The target was a sigma factor-like helix-turn-helix DNA-binding protein from Pseudomonadota, possibly a single domain of it: VAVNEDGEAQRDLKKLLHELPEAQRQAILLTKVEGLSIAEASQRTGASESAVKVRVHRGLKRLAALVKV

The starting antibody Fv, numbered sequentially along each chain, was: VH: QVHLVQSGSELKKPGASVKVSCKASGYNAGILLIKWVRQAPGQGLEWMGWIITLIGKSAYAQGFTGRFVFSLDTSVDTAFLEISSLKTEDTGIYYCATSPYSYTGGDISEIEGKDVWGRGTLVTVSS VL: QSVLTQPPSASGTPGQSVNISCSGSSSNIGRSDVYWYQQLPGTAPKLLIYRNNQRASGVPDRFSGSKSDTSASLAISGLRSEDEADYYCATYDSSINGRLFGGGTKLTVL

The predicted pose of the binder on its target:
Amino acid sequence: VAVNEDGEAQRDLKKLLHELPEAQRQAILLTKVEGLSIAEASQRTGASESAVKVRVHRGLKRLAALVKV
Amino acid sequence: QVHLVQSGSELKKPGASVKVSCKASGYNAGILLIKWVRQAPGQGLEWMGWIITLIGKSAYAQGFTGRFVFSLDTSVDTAFLEISSLKTEDTGIYYCATSPYSYTGGDISEIEGKDVWGRGTLVTVSS
Amino acid sequence: QSVLTQPPSASGTPGQSVNISCSGSSSNIGRSDVYWYQQLPGTAPKLLIYRNNQRASGVPDRFSGSKSDTSASLAISGLRSEDEADYYCATYDSSINGRLFGGGTKLTVL
Repeated sequence: VAVNEDGEAQRDLKKLLHELPEAQRQAILLTKVEGLSIAEASQRTGASESAVKVRVHRGLKRLAALVKV
Repeated sequence: QVHLVQSGSELKKPGASVKVSCKASGYNAGILLIKWVRQAPGQGLEWMGWIITLIGKSAYAQGFTGRFVFSLDTSVDTAFLEISSLKTEDTGIYYCATSPYSYTGGDISEIEGKDVWGRGTLVTVSS
Repeated sequence: QSVLTQPPSASGTPGQSVNISCSGSSSNIGRSDVYWYQQLPGTAPKLLIYRNNQRASGVPDRFSGSKSDTSASLAISGLRSEDEADYYCATYDSSINGRLFGGGTKLTVL
């Protein structure tokens, strides 16, 4: 039986997010999916606000490099 | 609950361009993909492709790799479909759709059983 | 070219059951999950069934989906007049690296 391919784009995005370093993935998910502010994500993670911003920026850049479609 | 609000009907001549908008409003966190679907008058549904909202990268189905461009303006939570060099065959209703994701409890999951569709934008191309 | 084949029409009377078929191939239904959409007249499509047999939120249990080999079926029991709509199957197709809709089935409830 073939692996389920329906929702493959959405499942591929989840898989691609999990290929990011954990800190970058967490920063993206907190700010872009859960909708936290940078300050709220800083509090949640214990990282400075500037570190959260860098993690999001680097994470999104890395994610874009991973996406072929 | 998220809602996809699409722009109003367009009447265009062949050779013109049109830009259809799809604004995510309401509770819109977790909108990671916007899909586009076309329906010609009296015809079935056609997948056109999709755009990843986080990064603005698009994938287009066969037949939609030329005159069709997906884009985003994240400052107003809006996705766009632009069609250039319009042909009468482009007449139809253009839908945007999504399946939201959630991130609670430390993991991401797609809410597969709750797709959301815009009401559609009628584009009429006639001379 | 890759195709999902549905009968163009189906009919039934209130209270009866109807099945709507969706025939595909090993590159699509044989490898990938099937989704079903309902499109009521003048409205956007709405997801009914995902992952072959899972009902979407708010969909009554008289709608059910199944898949065997390279074919899928949507079953509607206890037909009601409000079920009169177009029904589409959909799936991913590996040969075109993309999604397909079936041609649609117009269901009439007499």

All structures and changes in binding described here were predicted by computation, and none was measured.

The first candidate carried heavy Ile52Leu + Ile108Pro. In CDR-H2, Ile52 had rested against target Val67, while Ile108 in CDR-H3 had touched target Lys14 and Leu29 and hydrogen-bonded to Lys14 through its backbone. If these mutations were made, binding would probably be about unchanged, so the starting design remained the template. The pose shifted, leaving Leu52 with only glancing contacts. Pro108 lost the hydrogen bond but met target Leu17, and heavy Tyr101 reached target Leu13, so gains may have offset losses.

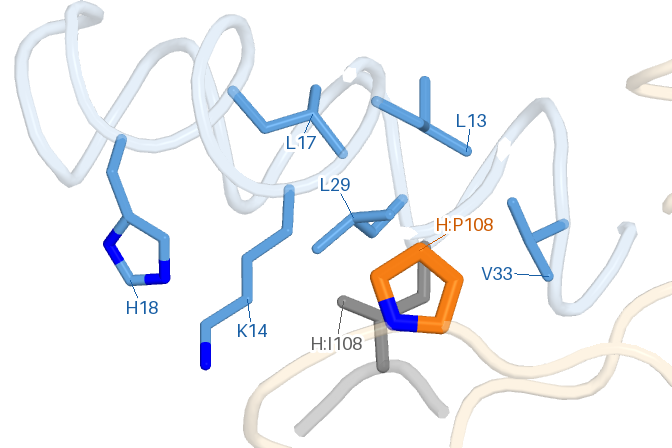
Heavy Ile108Pro is shown with the old side chain in gray, the new one in orange, and target residues including Lys14, Leu17 and Leu29 in blue. In every panel, a dashed line is a polar contact in that particular model; the text counts only contacts that most of the models share.

Heavy Ser99Val + Ile108Pro paired the same proline with a mutation at a CDR-H3 serine that had no stable target contact. This variant's predicted grip was looser than the template's. Val99 found no partner, and in the shifted pose Pro108 retained only target Leu29. The loss of Lys14 may have gone uncompensated this time.

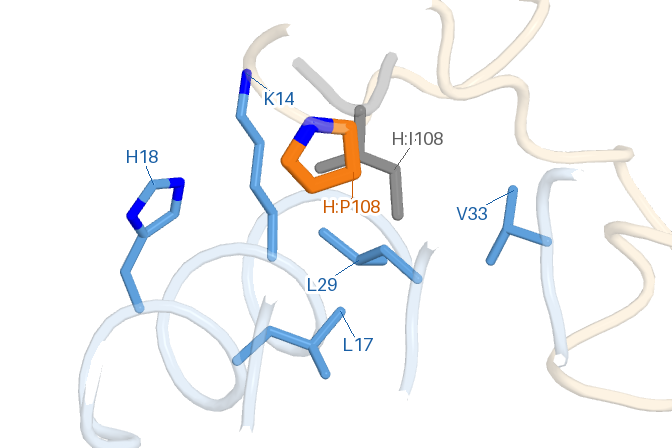
Heavy Ile108Pro is shown near target Lys14, Leu17 and Leu29.

Heavy Ile55Val + Glu112Tyr was built next. Ile55 in CDR-H2 had lain against target Leu63, Ala64 and Val67, whereas Glu112 in CDR-H3 had no lasting contact. The candidate was predicted to be the stronger binder and became the template. Val55 kept Leu63 and Val67, and Tyr112 grazed target Asn4. As the pose moved, heavy Lys57 traded hydrogen bonds to the target backbone for a salt bridge with target Asp12. That pairing may have helped, as might removing a glutamate near the target's acidic N-terminal stretch.

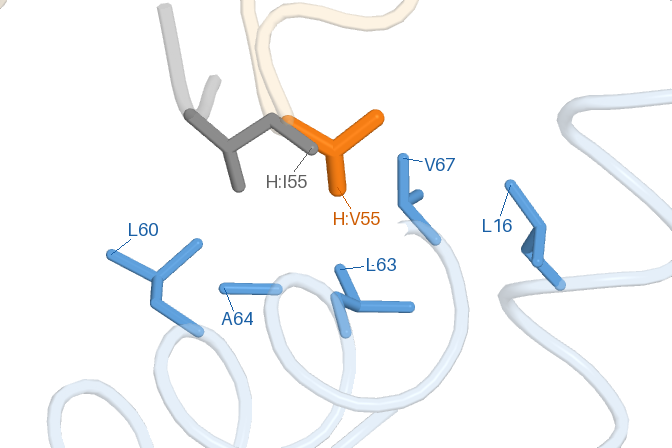
Heavy Ile55Val is shown beside target Leu63, Ala64 and Val67.

Heavy Ala29Tyr + Ile108Phe was then evaluated. Ala29 in CDR-H1 had skimmed the target from Lys32 to Gly35, and Ile108 now touched target Leu13, Lys14 and Val33. The result was modelled as a looser binder than the template. Phe108 spread onto target Gln10 and Leu17, but Tyr29 only brushed Val33, and heavy Gly30 lost its backbone hydrogen bond to Lys32. The added bulk may have pushed CDR-H1 away.

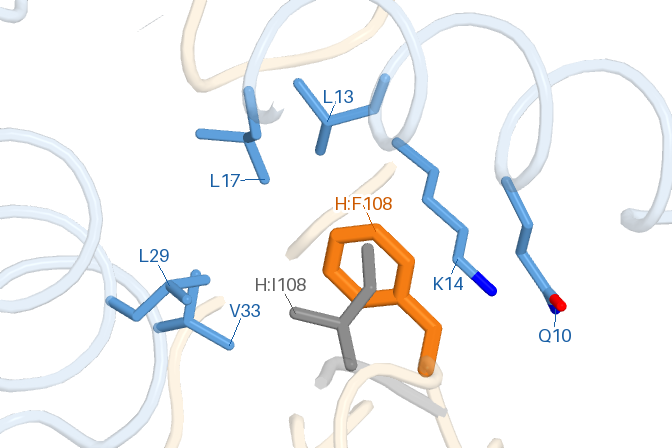
Heavy Ile108Phe is shown among target Gln10, Leu13, Lys14 and Leu17.

Heavy Trp50Val + Tyr103Met replaced a CDR-H2 ring resting on target Ala9 and a CDR-H3 ring covering target Leu29, Leu30 and Val33. The predicted binding verdict was unfavorable. Val50 no longer held the target, Met103 missed Leu30, and the pose shifted. Smaller side chains probably covered these nonpolar surfaces less well.

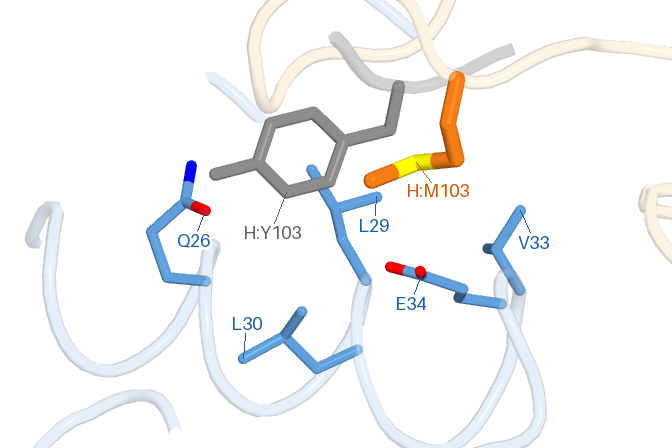
Heavy Tyr103Met is shown against target Leu29, Leu30 and Val33.

Heavy Ser102Leu + light Arg99Glu involved both third CDRs. Ser102 had just grazed target Val33, while Arg99 had hydrogen-bonded to the backbone of target Glu5 and formed a salt bridge with Asp6. Once these were introduced, the antibody became a far weaker binder in the prediction. No reliable pose emerged, so the new contacts were unknown. Repulsion between light Glu99 and the acidic target residues was a plausible cause, though Leu102 could have contributed.

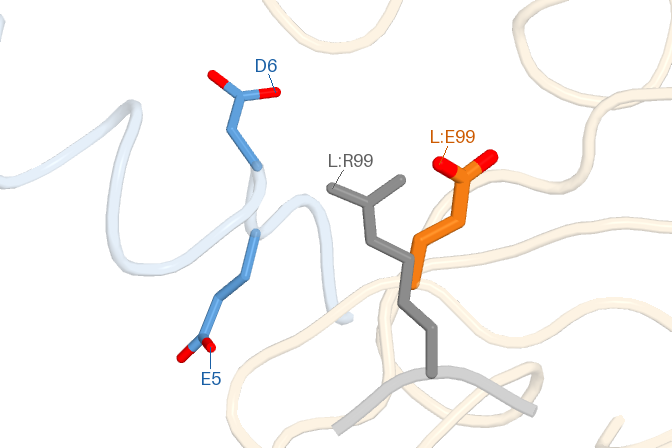
Light Arg99Glu is shown with target Glu5 and Asp6.

Heavy Tyr103Phe + Glu110Arg removed the hydroxyl from the ring on target Leu29, Leu30 and Val33 and reversed a CDR-H3 charge. Glu110 had sat near the like-charged target Asp6, with its backbone hydrogen-bonded to Gln10. With these mutations, binding would probably be compromised. The pose changed, Phe103 slid to target Val33 and Glu34, and Arg110 lay against Asp12 without a salt bridge. Lost packing, including heavy Leu32 on Val33, may have outweighed any relief of repulsion.

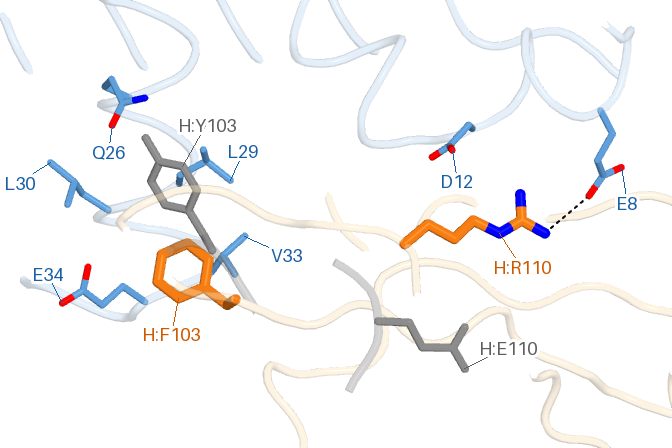
Heavy Tyr103Phe + Glu110Arg is shown with target Asp12, Leu29, Leu30, Val33 and Glu34.

Heavy Glu110Pro + light Asn97Gly changed the same glutamate beside target Asp6, along with a CDR-L3 asparagine that lightly touched target Glu8. The computed grip was tighter than before, and this candidate became the template. Pro110 settled against target Gln10, Gly97 remained marginal, and heavy Trp50 gained target Asp12. Proline may have removed the repulsion while stiffening the loop without arginine's bulk, although its share could not be separated from the glycine's.

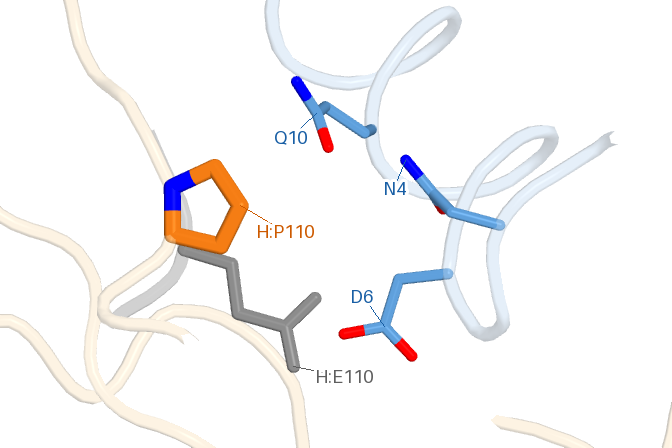
Heavy Glu110Pro is shown near target Asp6 and Gln10.

Heavy Leu32Phe + Asp107Tyr was built from this template. Leu32 in CDR-H1 had contacted target Leu13 and Val33, and Asp107 in CDR-H3 had brushed target Lys14 and His18. The candidate was predicted to be much the weaker binder. Neither new ring kept a stable contact, and heavy Leu54 left target Leu63. Phenylalanine may have fitted poorly in the space that leucine had occupied.

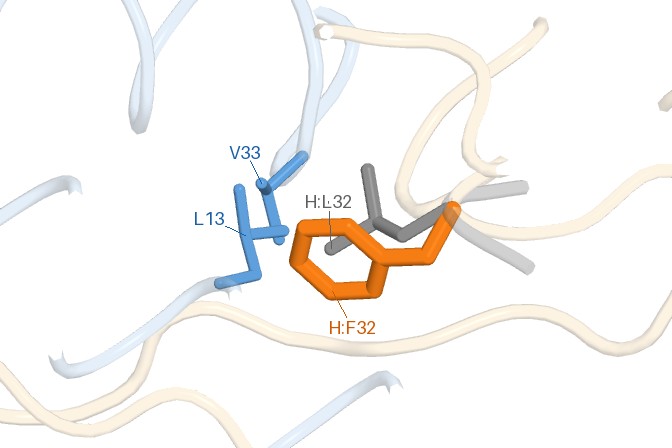
Heavy Leu32Phe is shown with target Leu13 and Val33.

Heavy Ser109Thr + light Tyr35Val came under evaluation next. Ser109 in CDR-H3 had no persistent contact, while Tyr35 in CDR-L1 had leaned on target Glu5 and hydrogen-bonded to its backbone. The resulting antibody was expected to bind more tightly and became the template. Thr109 stayed clear of the target, Val35 still touched Glu5, and light Arg31 gained a backbone hydrogen bond with target Val3. The smaller valine may have let the target's N-terminus approach, but heavy Ile108 lost some packing, so the contacts offered only a partial explanation.

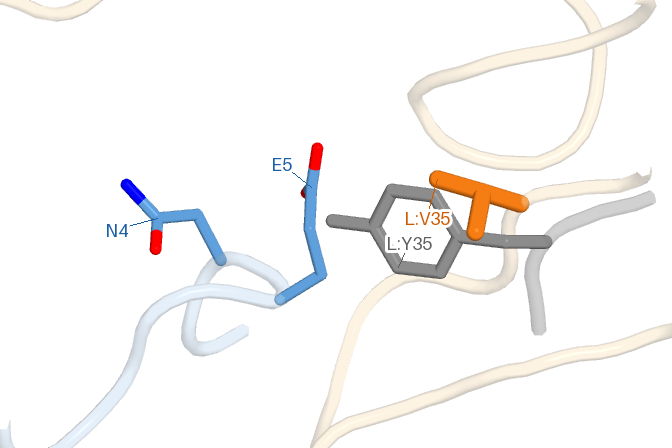
Light Tyr35Val is shown beside target Asn4 and Glu5.

In heavy Leu54Trp + Tyr112Thr, the outgoing CDR-H2 leucine had nestled against target Ile28, Lys32 and Leu63, and the tyrosine against target Asn4. The computed verdict on binding was strongly unfavorable. Trp54 reached target Leu17, Val33 and Leu60 but gave up Leu63, while Thr112 lost Asn4. Heavy Tyr101 also left target Leu13, suggesting that the larger ring's reach came at the expense of fit elsewhere.

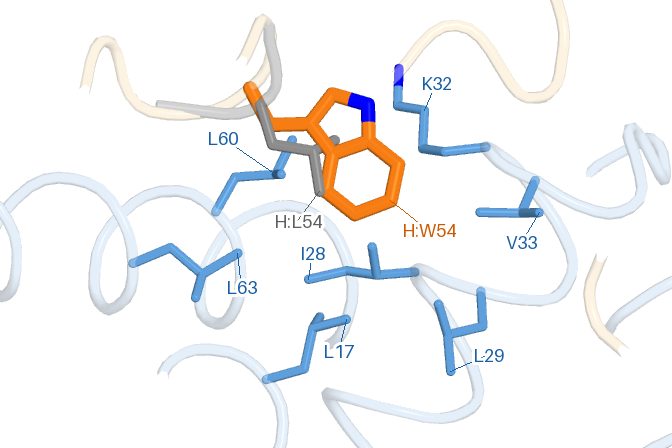
Heavy Leu54Trp is shown among target Leu17, Ile28, Lys32, Leu60 and Leu63.

Heavy Val55Ile + light Arg31Lys restored the original isoleucine where valine had touched target Leu63, Ala64 and Val67, and replaced the CDR-L1 arginine whose backbone bonded to target Val3. With both introduced, the antibody became a much weaker binder in the model. The new residues kept the same contacts, although heavy Tyr101 lost target Leu13. The contacts did little to explain so large a drop.

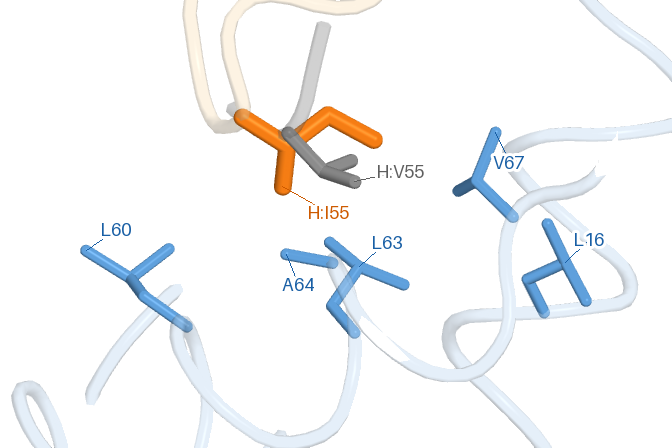
Heavy Val55Ile is shown beside target Leu63, Ala64 and Val67.

Heavy Trp50Phe + light Asp33His altered the ring lying on target Ala9 and Asp12 and another CDR-L1 residue bonded to the backbone of target Val3. If these were made, binding would probably be severely compromised. The pose shifted, placing Phe50 against target Val67, Lys68 and Val69, and His33 against Glu5. CDR-H1 lost hydrogen bonds at the target's Lys32 and Glu34, so either original residue may have helped hold the binder in register.

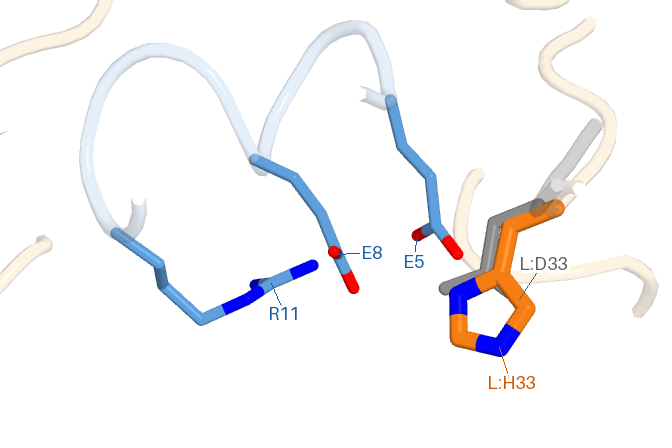
Light Asp33His is shown near target Glu5, Glu8 and Arg11, with the old binder laid onto the new pose.

Heavy Leu33Phe + light Gly98Tyr enlarged a CDR-H1 leucine touching target Asp6 and Ala9 and a CDR-L3 glycine with no stable contact. The variant's modelled grip was looser than before. Phe33 lay on target Ala9, Gln10 and Leu13, while Tyr98 found no partner. Heavy Tyr101 lost Leu13, perhaps displaced by the phenylalanine, and heavy Lys57 lost its salt bridge to target Asp12.

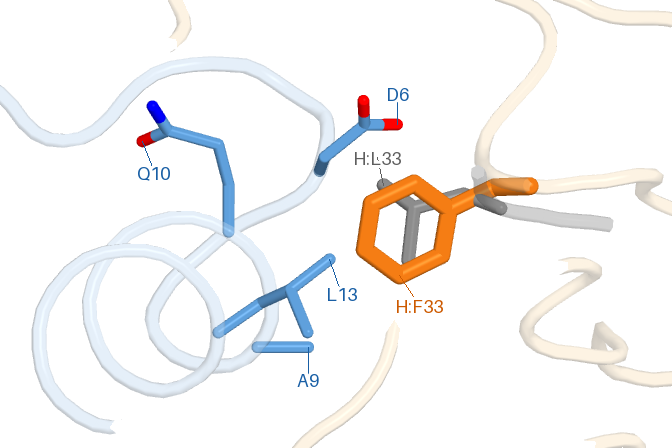
Heavy Leu33Phe is shown with target Asp6, Ala9, Gln10 and Leu13.

Heavy Leu33Met + Tyr101Lys changed that leucine again, together with the CDR-H3 tyrosine that hydrogen-bonded to target Asp6 and covered Gln10 and Leu13. The candidate was computed to be by far the weaker binder. Met33 merely grazed target Ala9, and Lys101 formed a salt bridge with Asp6 but lost the ring's packing. The new charge pair apparently could not replace the lost surface contact.

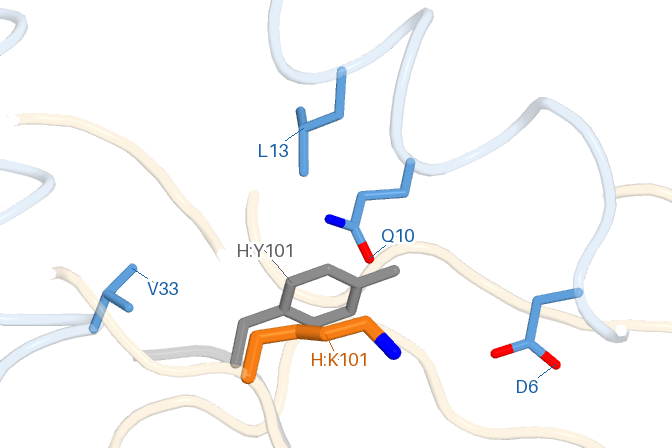
Heavy Tyr101Lys is shown near target Asp6, Gln10 and Leu13.

Heavy Gly30Tyr + Lys57His was evaluated next. Gly30 in CDR-H1 had bonded backbone to backbone with target Lys32 and Val33, while Lys57 in CDR-H2 had paired with target Asp12 and touched Val67. The outcome was a much looser predicted binder. Tyr30 lay on Val33 and Glu34 without those backbone bonds, and His57 made a hydrogen bond to Asp12 instead of a salt bridge. Both exchanges plausibly weakened the polar anchoring.

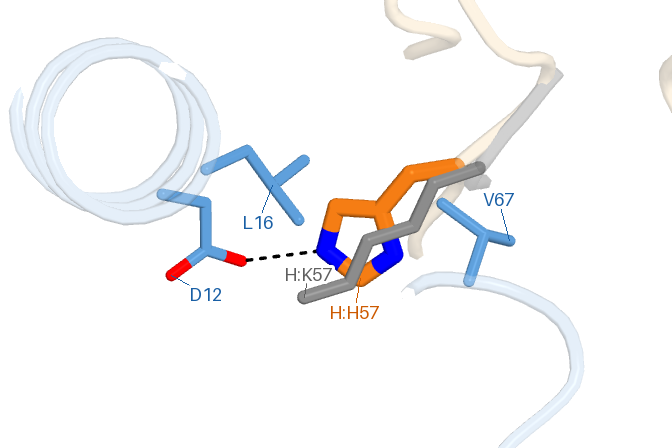
Heavy Lys57His is shown with target Asp12, Leu16 and Val67.

Heavy Gly30Met + light Gly97His added side chains to the glycine bonded to target Lys32 and Val33 and the one skimming target Glu8. The predicted verdict was strongly unfavorable. His97 rested on Glu8, and Met30 kept the bond to Lys32 but not to Val33. As in the Gly30Tyr candidate, heavy Tyr27 lost its hydrogen bond to the backbone of target Glu34, suggesting that glycine allowed CDR-H1 a closer approach.

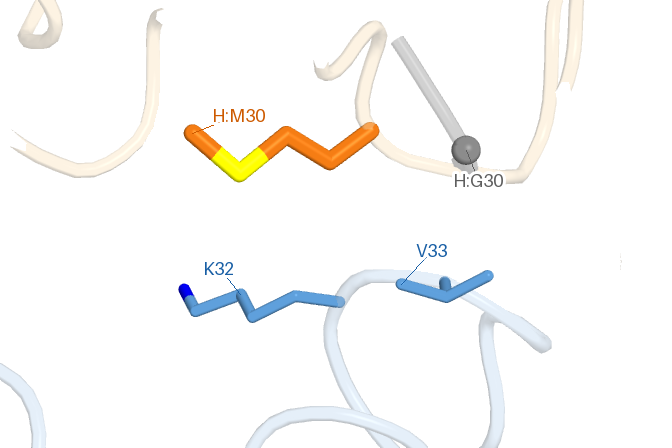
Heavy Gly30Met is shown beside target Lys32 and Val33.

Heavy Ala29Asn + light Arg99His replaced the alanine skimming target Lys32 through Gly35 and the arginine that touched target Glu5 and paired with Asp6. Once these were introduced, the antibody was expected to bind more weakly. Asn29 met Gly35, but heavy Tyr27 again lost target Glu34. His99 contacted Glu5 and Asp6 without a salt bridge, probably because histidine is mostly uncharged at neutral pH.

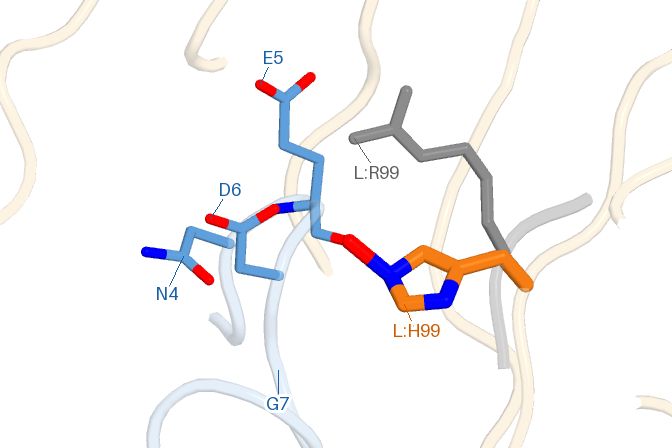
Light Arg99His is shown near target Glu5 and Asp6.

The best design overall combined heavy Ile55Val + Ser109Thr + Glu110Pro + Glu112Tyr with light Tyr35Val + Asn97Gly. It had a confidently modelled interface and was predicted to bind far better than the starting antibody: VH: QVHLVQSGSELKKPGASVKVSCKASGYNAGILLIKWVRQAPGQGLEWMGWIITLVGKSAYAQGFTGRFVFSLDTSVDTAFLEISSLKTEDTGIYYCATSPYSYTGGDITPIYGKDVWGRGTLVTVSS VL: QSVLTQPPSASGTPGQSVNISCSGSSSNIGRSDVVWYQQLPGTAPKLLIYRNNQRASGVPDRFSGSKSDTSASLAISGLRSEDEADYYCATYDSSIGGRLFGGGTKLTVL

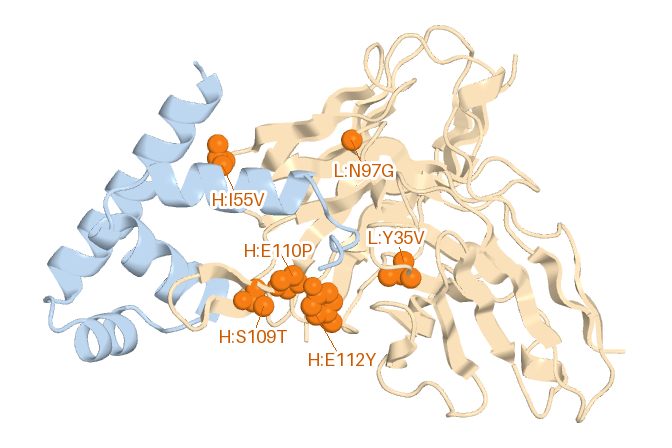
The final complex is shown with the target in pale blue, the binder in pale orange and the side chains that differ from the start as orange spheres.

For this target, the predictions favored closely fitted nonpolar packing held by polar anchors, although paired mutations left individual contributions uncertain. Medium aliphatic side chains at heavy Leu32, Leu33, Ile52 and Ile108 suited the surface around target Ala9, Leu13 and Leu17, while heavy Leu54 and Val55 served target Ile28, Leu63 and Val67. Aromatic rings were favored at heavy Trp50 on target Ala9 and Asp12, heavy Tyr101 on target Gln10 and Leu13, and heavy Tyr103 on target Leu29, Leu30 and Val33.

The acidic residues were best met by positive charges, with heavy Lys35 and light Arg99 at target Asp6 and heavy Lys57 at target Asp12, alongside a neutral proline at heavy 110. Small residues at heavy Ala29 and Gly30 went with close backbone pairing to target Lys32 through Glu34, while light Arg31, Asp33 and Val35 held target Val3 and Glu5. The predictions argued against negative charge near target Asp6, histidine in place of the salt-bridging residues, shrinking the central rings, and adding bulk where the fit was already close.